# Shaping an antibody around an anti-sigma factor antagonist

A phenylalanine on one helix of this target, an anti-sigma factor antagonist from Succinatimonas, sits between the heavy chain (HC) and light chain (LC) of the starting antibody Fv. All structures and binding effects here are predictions from modelled interfaces, not measurements.

Target sequence: MKITPENFEKYTILTVEGRVDATTAETFYTQTAEFLEKDNKPLLLDFSNLEYISSAGLRSVLKIAKNCQTKHLFFACFALQKPVADVFKFSGFNTIIKIFADKDSAIASLTC

Starting Fv: VH: EVQLQQSGPELVKPGASVKVSCKASGYTFGFERTYWVKQNHGESLEWIAYINNFIDKTFYNQKFQGKATVTLDKSSSTAFMHLNSLTSEDSAVYYCARYDDYLQFWGQGTLVTVSA VL: QAVVTQESALTTSPGETVTLTCRSSTGAVGDGQFVNWVQEKPDHLFSGLIGVMNNRAPGVPARFSGSLTGDKAVLTITGAQTEDEAIYFCALLSVSQTVFGGGTKLTVL

Computed backbone of the complex, before any changes:
């Protein structure tokens, strides 16, 4: 599991690669929370290279979303591969987290 | 570790109701579903309902709508299934199961016998 | 309603590779569904083997693997053991529905 940041003036994009499962979910949370604390900006997760997410991974995404909510910062995920999108839908997680089809859609939502 | 303990066997008359309990130990809040399943004559499995514990939404097999009502008490970590208007066709073993990525944890089963 | 079909019974020997199949009457398995494989051992001892995206549940032996092949789900036991004698159910889980197969009784002689 690898996280690559892109820090823009008005937001941060984190590209998440590989698997967010029971063995990687804590690392995913800790690293993402550190970027959020340092930058204190709207946060977008690029899931285009995310191959798998477990319920432990979903719990970590939820904690990140709550951190953003507390800070009044926009949070969203985008570009989910079909199997991962199905996990979000199956869990009902897609009803509480903003999900966009692509990067451009997610960035456009920041101006709303 | 999650363990599911179901209430004991029930012997009831036609037209009665029964409430089956399913207590989870080692429970932690998350994205789990609590499933209820009927096993007919020790063979086939039939889905009754599940509760999505995260969004507090319940989904029923259409066949059991009006027959079964399922609830979850989060404070006691106990799920319940109420079966009403029982007939001999409702005689079965009923299971609760916890789905959290897998249908890994199952209760021991509750035998319901409906006899005149 | 969808019907999920499995072999009613299979016989194998210790060390053999055996495959169990799971088919839906409504078409290809896995489209909008997650396949789960559940083992029932004597005295109604149920345990999950395979779940989300065909991953093995924690503690399940590596000889068990799940896959999607063509329009069906497959459970493979590579090098069957005598303790694998059990009934194996597939379940197709979706948001609004769950359907169990009829179960496959595996005998290991």
């Amino acid at each position: 599991m690898k996280i690559t940041p892109e820090n823009f003036e008005k937001y941060t994009i984190l590209t998440v690669e590989g698997r967010v499962d029971a063995t990687t979910a804590e690392t995913f949370y800790t690293q993402t929370a550190e970027f959020l604390e340092k930058d204190n900006k709207p946060l977008l997760l690029d899931f285009s290279n995310l191959e798998y997410i477990s319920s432990a991974g979903l719990r970590s995404v939820l904690k990140i979303a709550k951190n953003c909510q507390t800070k009044h910062l926009f949070f969203a995920c985008f570009a989910l591969q079909k199997p991962v999108a199905d996990v979000f839908k199956f869990s009902g997680f897609n009803t509480i987290i903003k999900i966009f089809a692509d990067k451009d859609s997610a960035i456009a939502s920041l101006t709303c | 570790e999650v363990q599911l303990q179901q209430s004991g066997p029930e012997l009831v008359k036609p037209g009665a109701s029964v409430k089956v309990s399913c207590k989870a130990s080692g429970y932690t809040f998350g994205f789990e579903r609590t499933y209820w399943v009927k096993q007919n004559h020790g063979e086939s499995l039939e889905w009754i309902a599940y509760i999505n514990n995260f969004i507090d939404k319940t989904f029923y097999n259409q066949k059991f709508q009006g027959k079964a009502t399922v609830t979850l008490d989060k404070s006691s970590s106990t799920a319940f299934m109420h079966l009403n208007s029982l007939t001999s066709e409702d005689s079965a073993v009923y299971y609760c199961a916890r789905y959290d990525d897998y249908l890994q944890f199952w209760g021991q089963g509750t035998l319901v016998t409906v006899s005149a | 309603q969808a019907v999920v079909t499995q072999e009613s019974a299979l016989t194998t020997s210790p060390g053999e590779t055996v495959t169990l199949t799971c088919r839906s009457s409504t078409g290809a398995v896995g489209d909008g569904q997650f396949v789960n494989w559940v083992q029932e051992k004597p005295d109604h001892l149920f345990s999950g083997l395979i779940g989300v995206m065909n991953n093995r549940a924690p503690g399940v032996p590596a000889r068990f693997s799940g896959s999607l092949t063509g329009d069906k789900a497959v459970l493979t036991i590579t090098g069957a053991q005598t303790e694998d004698e059990a009934i194996y159910f597939c379940a197709l889980l979706s948001v609004s529905q769950t359907v169990f197969g009829g179960g496959t009784k595996l005998t290991v002689l």

Numbering runs sequentially along each chain. Each trial changes the parent, meaning the best design so far, which stays in place unless a variant beats it.

## The hydrophobic patch and the F90 helix

Should we expect HC F54R/Y99W to leave binding intact, or change it? The prediction is a large change for the worse, with no reliable pose. In the parent, HC F54 in CDR-H2 rests on target L62, F93 and I96, and HC Y99 in CDR-H3 meets target F90. Arginine may suit that oily patch poorly, or tryptophan may crowd its neighbours.

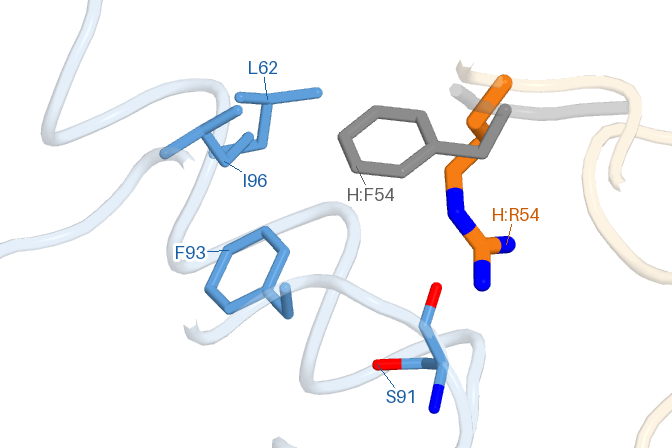
HC F54R on the parent's pose near target L62, F93 and I96, with the old side chain gray, the new one orange and target residues blue. Each close-up shows one of several predicted models, with close polar atoms joined by dashes; the discussion ignores those that don't recur across predictions.

What does HC F31I/LC V52F do to binding? It weakens predicted binding. HC F31 in CDR-H1 spans target S55, L58, R59, S91 and F93, whereas isoleucine reaches only L58. LC F52 in CDR-L2 keeps target Y52 and adds I53 and V87, but that apparently cannot offset the lost coverage.

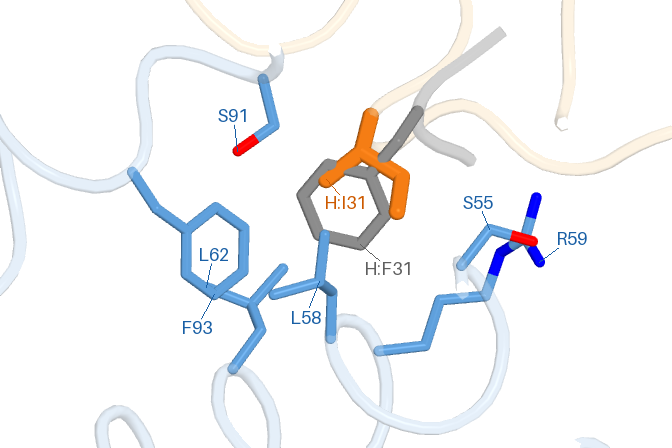
HC F31I beside target S55, L58, R59 and F93.

If HC Y35F/N52D were built, would it beat the parent? Probably not; it is predicted to fall short. HC Y35 only grazes target F90, while HC N52 hydrogen-bonds to the backbone of target S91. Neither replacement holds a steady contact. Aspartate lacks asparagine's amide donor, which may explain the lost bond.

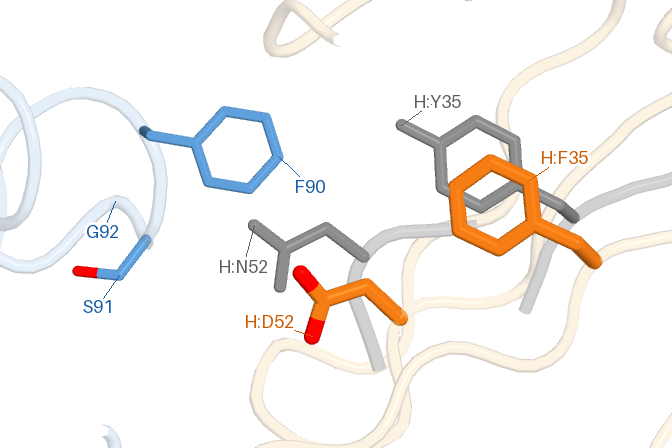
HC Y35F/N52D near target F90, S91 and G92.

Would HC F54H/D101E compromise the hold on the target? Yes, severely in the prediction, which finds no dependable pose. Histidine is more polar than the ring it replaces on the hydrophobic patch. Glutamate lengthens HC D101, a CDR-H3 residue that fits against target S54 and hydrogen-bonds to S55. Either change could be responsible.

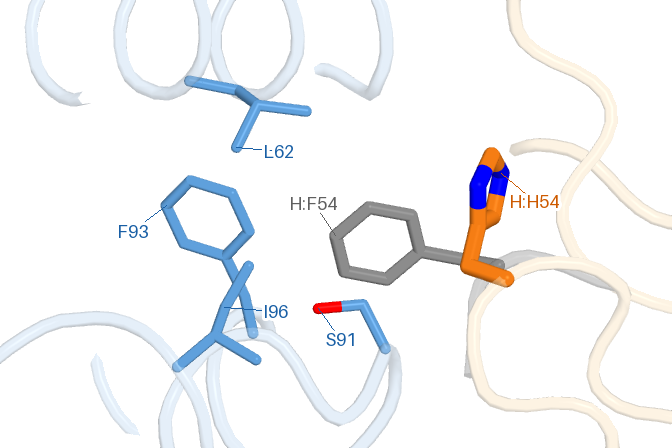
HC F54H on the parent's pose beside target L62, F93 and I96.

How does HC R33W/LC M53F affect binding? It greatly impairs modelled binding. HC R33 in CDR-H1 lies against target F90 and hydrogen-bonds to its backbone; tryptophan touches F90 and S91 but loses the bond. LC F53 adds target V87 to methionine's Y52 and P83. Meanwhile HC F31 and F54 lose hydrophobic contacts, so the added bulk may unsettle the fit.

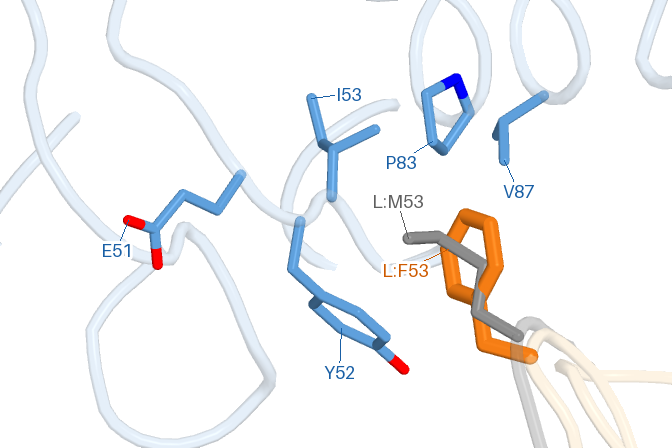
LC M53F among target Y52, P83 and V87.

## The R59 edge and neighbouring loops

With HC G30F, does the antibody become less sticky? No, it is predicted to become stickier. This CDR-H1 position only brushes target R59, before and after. Nearby, HC E32 gains a hydrogen bond to target S55 and HC F54 gains target S55 and L58, while HC F31 gives up target L58, R59 and F93. The benefit may come from reshaping the loop. HC G30F is carried forward.

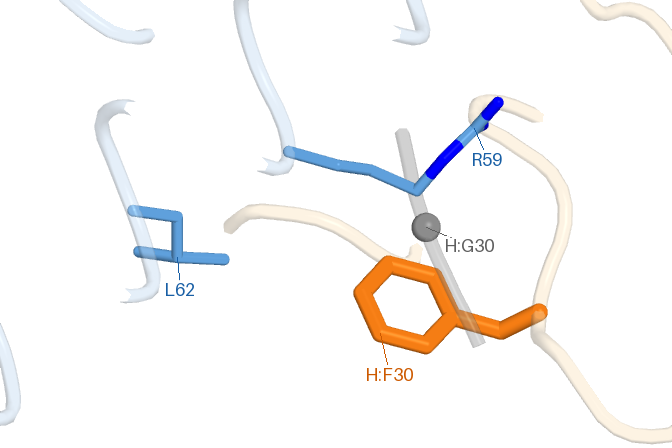
HC G30F near target R59 and L62, with the parent laid onto the variant's pose.

Should we expect HC F30D to preserve binding, or alter it? It alters predicted binding, much for the worse. Despite the nearby positive charge of target R59, aspartate makes no steady contact. HC E32 and D101 each lose a hydrogen bond to target S55, although HC D100 gains one. Phenylalanine may support a loop shape that aspartate does not.

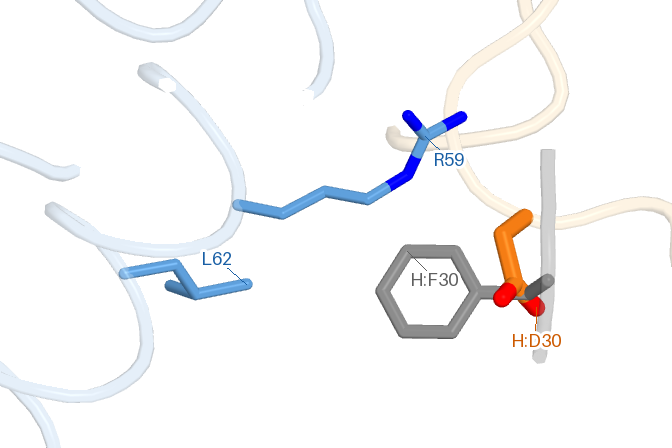
HC F30D near target R59 and L62.

What does HC R33I/D101K do to binding? It sharply weakens predicted binding, and no trustworthy pose emerges. Isoleucine cannot supply arginine's hydrogen bond to target F90, and lysine puts a long, positive side chain where aspartate fits against target S54 and S55. Their separate costs are unknown.

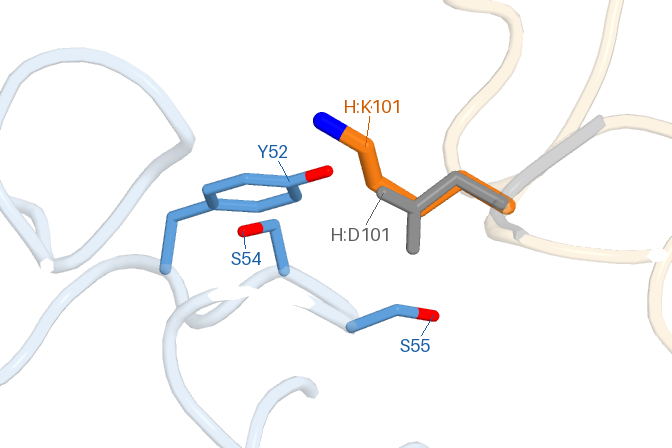
HC D101K on the parent's pose near target Y52, S54 and S55.

Would HC T28S/LC S94D outperform the parent? Most likely yes, according to the prediction. HC position 28 has no steady contact either way, and LC position 94 in CDR-L3 still only skims target F90. Elsewhere, LC D31 gains a salt bridge to target K82, while also nearing the like-charged target D86. The effect seems indirect, and both changes join the parent.

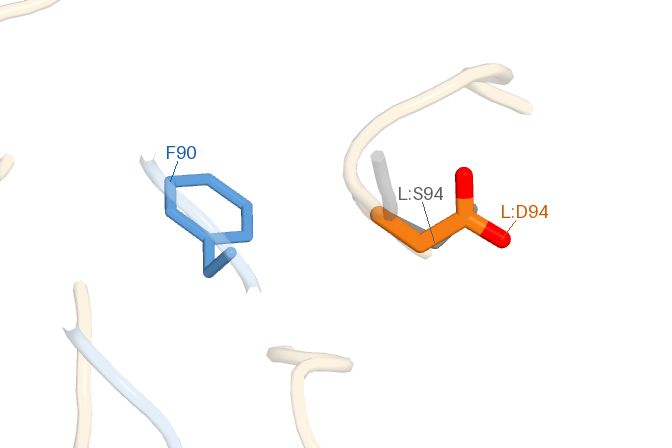
LC S94D beside target F90.

Would LC L93Q/D94S loosen the hold? Yes, the modelled hold becomes far weaker. Glutamine touches target F90 as leucine does, and the restored serine remains marginal. However, HC R33 loses its hydrogen bond to target F90, and HC F30 loses a backbone bond that the parent makes to target R59. A polar neighbour may suit the F90 ring less well, though the reversal at LC 94 could also contribute.

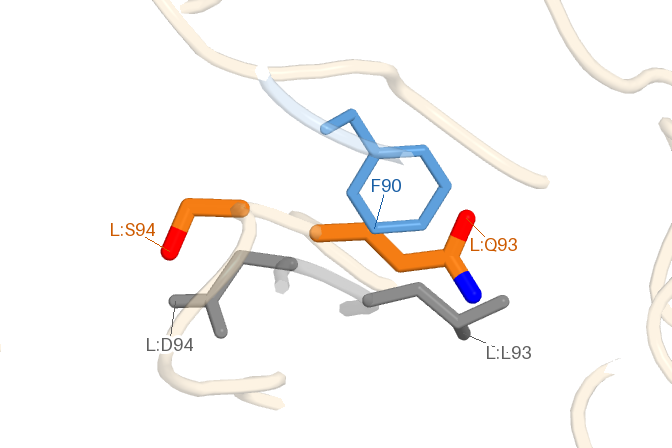
LC L93Q/D94S beside target F90.

How does HC E32Q/R33I affect binding? Predicted binding is heavily impaired. Glutamine drops glutamate's hydrogen bond to target S55, and isoleucine keeps touching target F90 without bonding to its backbone. HC F30 also loses its bond to target R59. Together, the changes seem to strip CDR-H1 of its polar anchors.

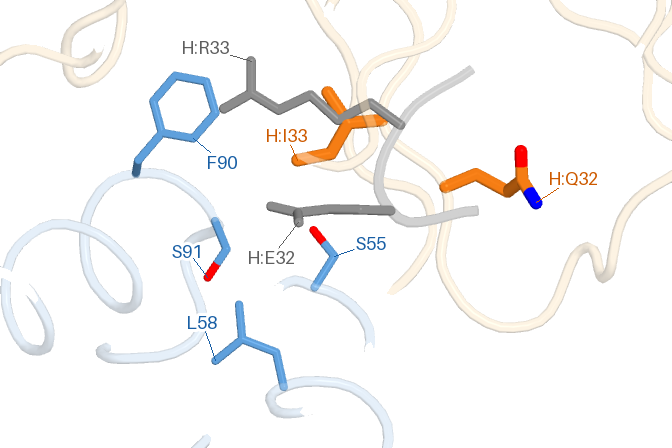
HC E32Q/R33I near target S55, F90 and S91.

## The light-chain face and the loop margins

Does LC F34V/N55W make the antibody less sticky? Yes, far less in the model, and it docks differently. In the parent, LC F34 in CDR-L1 covers target D86, V87 and F90, while LC N55 in CDR-L2 lightly touches target Y52. Now valine meets target C112 and tryptophan meets target K98. Losing the broad ring or adding bulk may disfavor the original site.

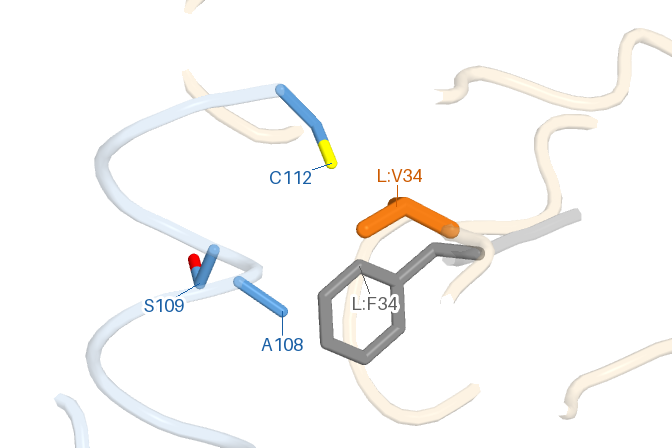
LC F34V near target A108, S109 and C112, with the parent laid onto the variant's pose.

Will HC F29L/LC Q97S leave binding intact, or change it? It changes predicted binding for the better. Neither original residue has a steady target contact. Afterwards, HC L29 just grazes target R59, and LC S97 in CDR-L3 still makes none. The contacts do not explain the gain. Both changes are kept.

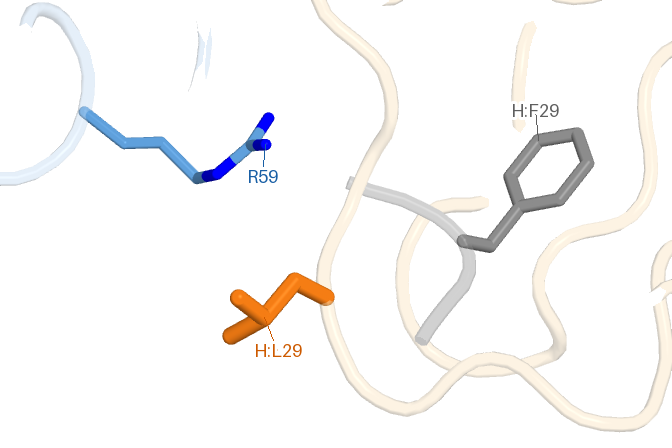
HC F29L near target R59, with the parent laid onto the variant's pose.

What does HC Y27W/F54K do to binding? Computed binding falls steeply, leaving no credible pose. HC Y27 has no steady contact, but HC F54 now lies against target S55, L58, R59 and F93. Lysine would bring positive charge to hydrophobic residues and an arginine, making it the likelier cause, though it is not tested alone.

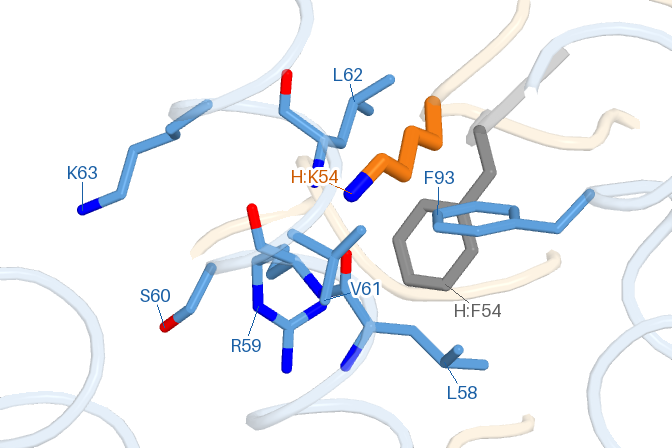
HC F54K on the parent's pose near target L58, R59, L62 and F93.

## Around target S55 and F90

If HC D101S were built, would it beat the parent? Probably not; it is predicted to fall far short. Serine keeps the hydrogen bonds to target S55 but loses aspartate's close fit against S54 and S55, and LC N55 loses a hydrogen bond to target Y52. Target S55 lies at the start of a helix, where a negative charge is often favorable, so charge as well as shape may matter.

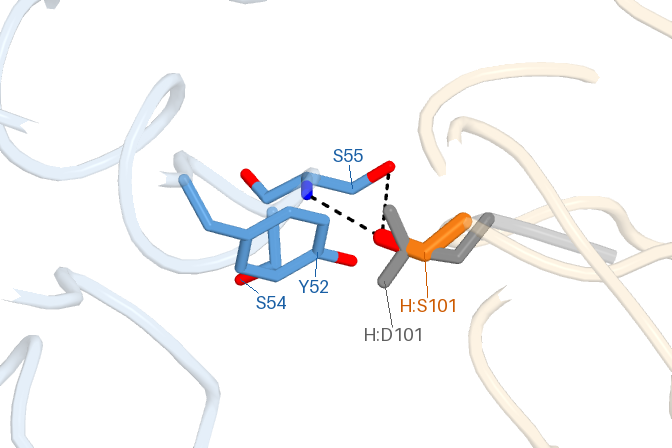
HC D101S beside target Y52, S54 and S55.

Would HC Y27S compromise the hold? Unlikely; the predicted hold stays about the same. Neither side chain makes steady contact from this edge of CDR-H1, so the ring appears dispensable. The parent keeps its tyrosine.

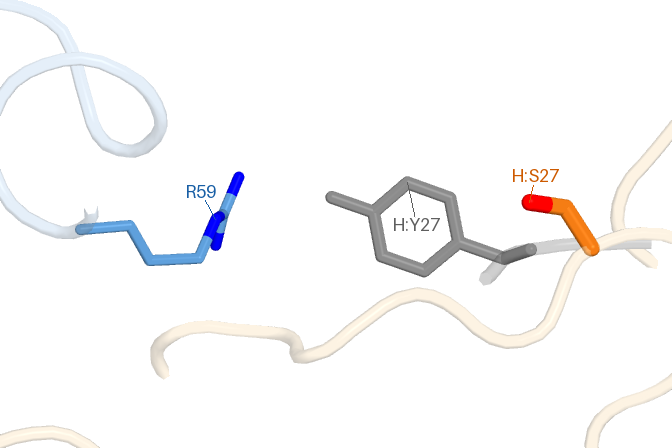
HC Y27S, with target R59 shown.

How does HC D101T affect binding? It greatly impairs predicted binding. Like serine, threonine retains the hydrogen bonds to target S55 without aspartate's snug fit, and LC N55 again loses its bond to target Y52. A neutral hydroxyl seems a poor substitute for the carboxylate.

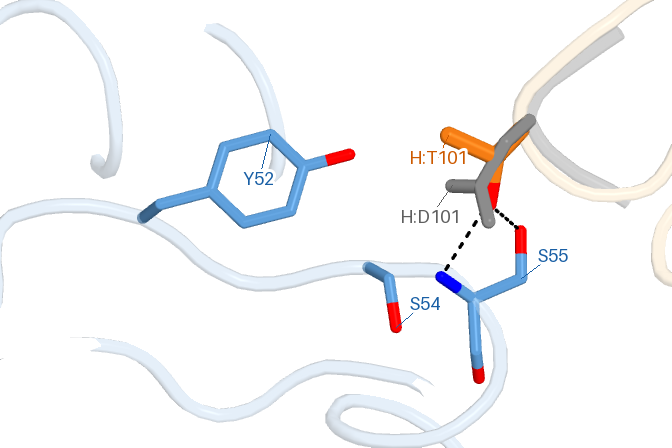
HC D101T beside target Y52, S54 and S55.

With HC R33Y, does the antibody become less sticky? Yes, it is predicted to be much less so. Tyrosine rests on target F90 and S91 but lacks arginine's hydrogen bond to the F90 backbone. Target R59 also switches salt-bridge partners from HC D100 to HC E32, which lets go of target S55. As with tryptophan and isoleucine, nonpolar contact apparently cannot replace arginine's bond.

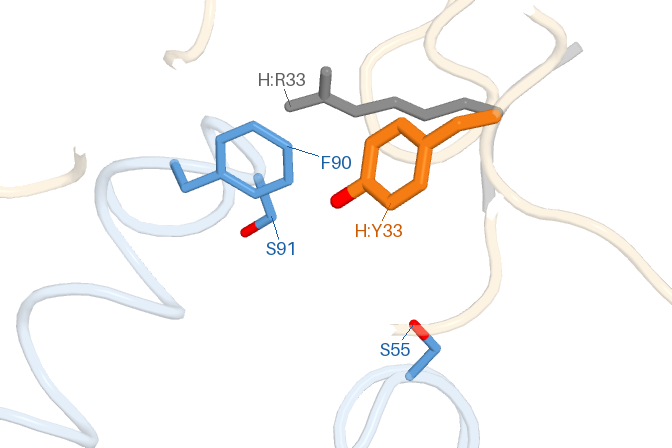
HC R33Y near target S55, F90 and S91.

## What this target wants

The best design carries HC T28S/F29L/G30F and LC S94D/Q97S, and is predicted to bind far better than the start, with a confidently modelled interface.

Final Fv: VH: EVQLQQSGPELVKPGASVKVSCKASGYSLFFERTYWVKQNHGESLEWIAYINNFIDKTFYNQKFQGKATVTLDKSSSTAFMHLNSLTSEDSAVYYCARYDDYLQFWGQGTLVTVSA VL: QAVVTQESALTTSPGETVTLTCRSSTGAVGDGQFVNWVQEKPDHLFSGLIGVMNNRAPGVPARFSGSLTGDKAVLTITGAQTEDEAIYFCALLDVSSTVFGGGTKLTVL

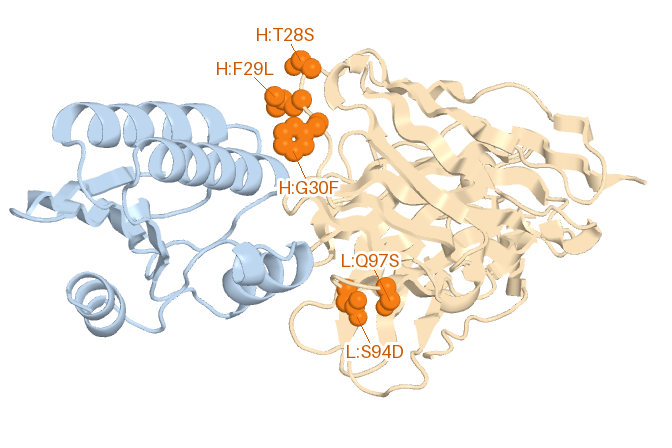
The final complex, with the target pale blue, the antibody pale orange and side chains that differ from the start as orange spheres.

The predictions favor surrounding target F90 with aromatic and aliphatic side chains at HC Y99 and LC F34, L93 and V95, while HC R33 and N52 hydrogen-bond to the backbones of target F90 and S91. Target S55 and R59 suit the acidic HC E32, D100 and D101. The patch at target L58 and F93 appears to want a hydrophobic ring at HC 54, and LC M53 and N55 hold target Y52 at the flank.

The clearest preferences, from single changes, are arginine at HC 33, aspartate at HC 101 and phenylalanine at HC 30. Paired changes also argue against polar or charged residues at HC 54 and LC 93, and against shrinking LC F34. Overall, the predictions favor preserving this core and varying the loop positions beside it, while avoiding trades of a backbone hydrogen bond for extra bulk.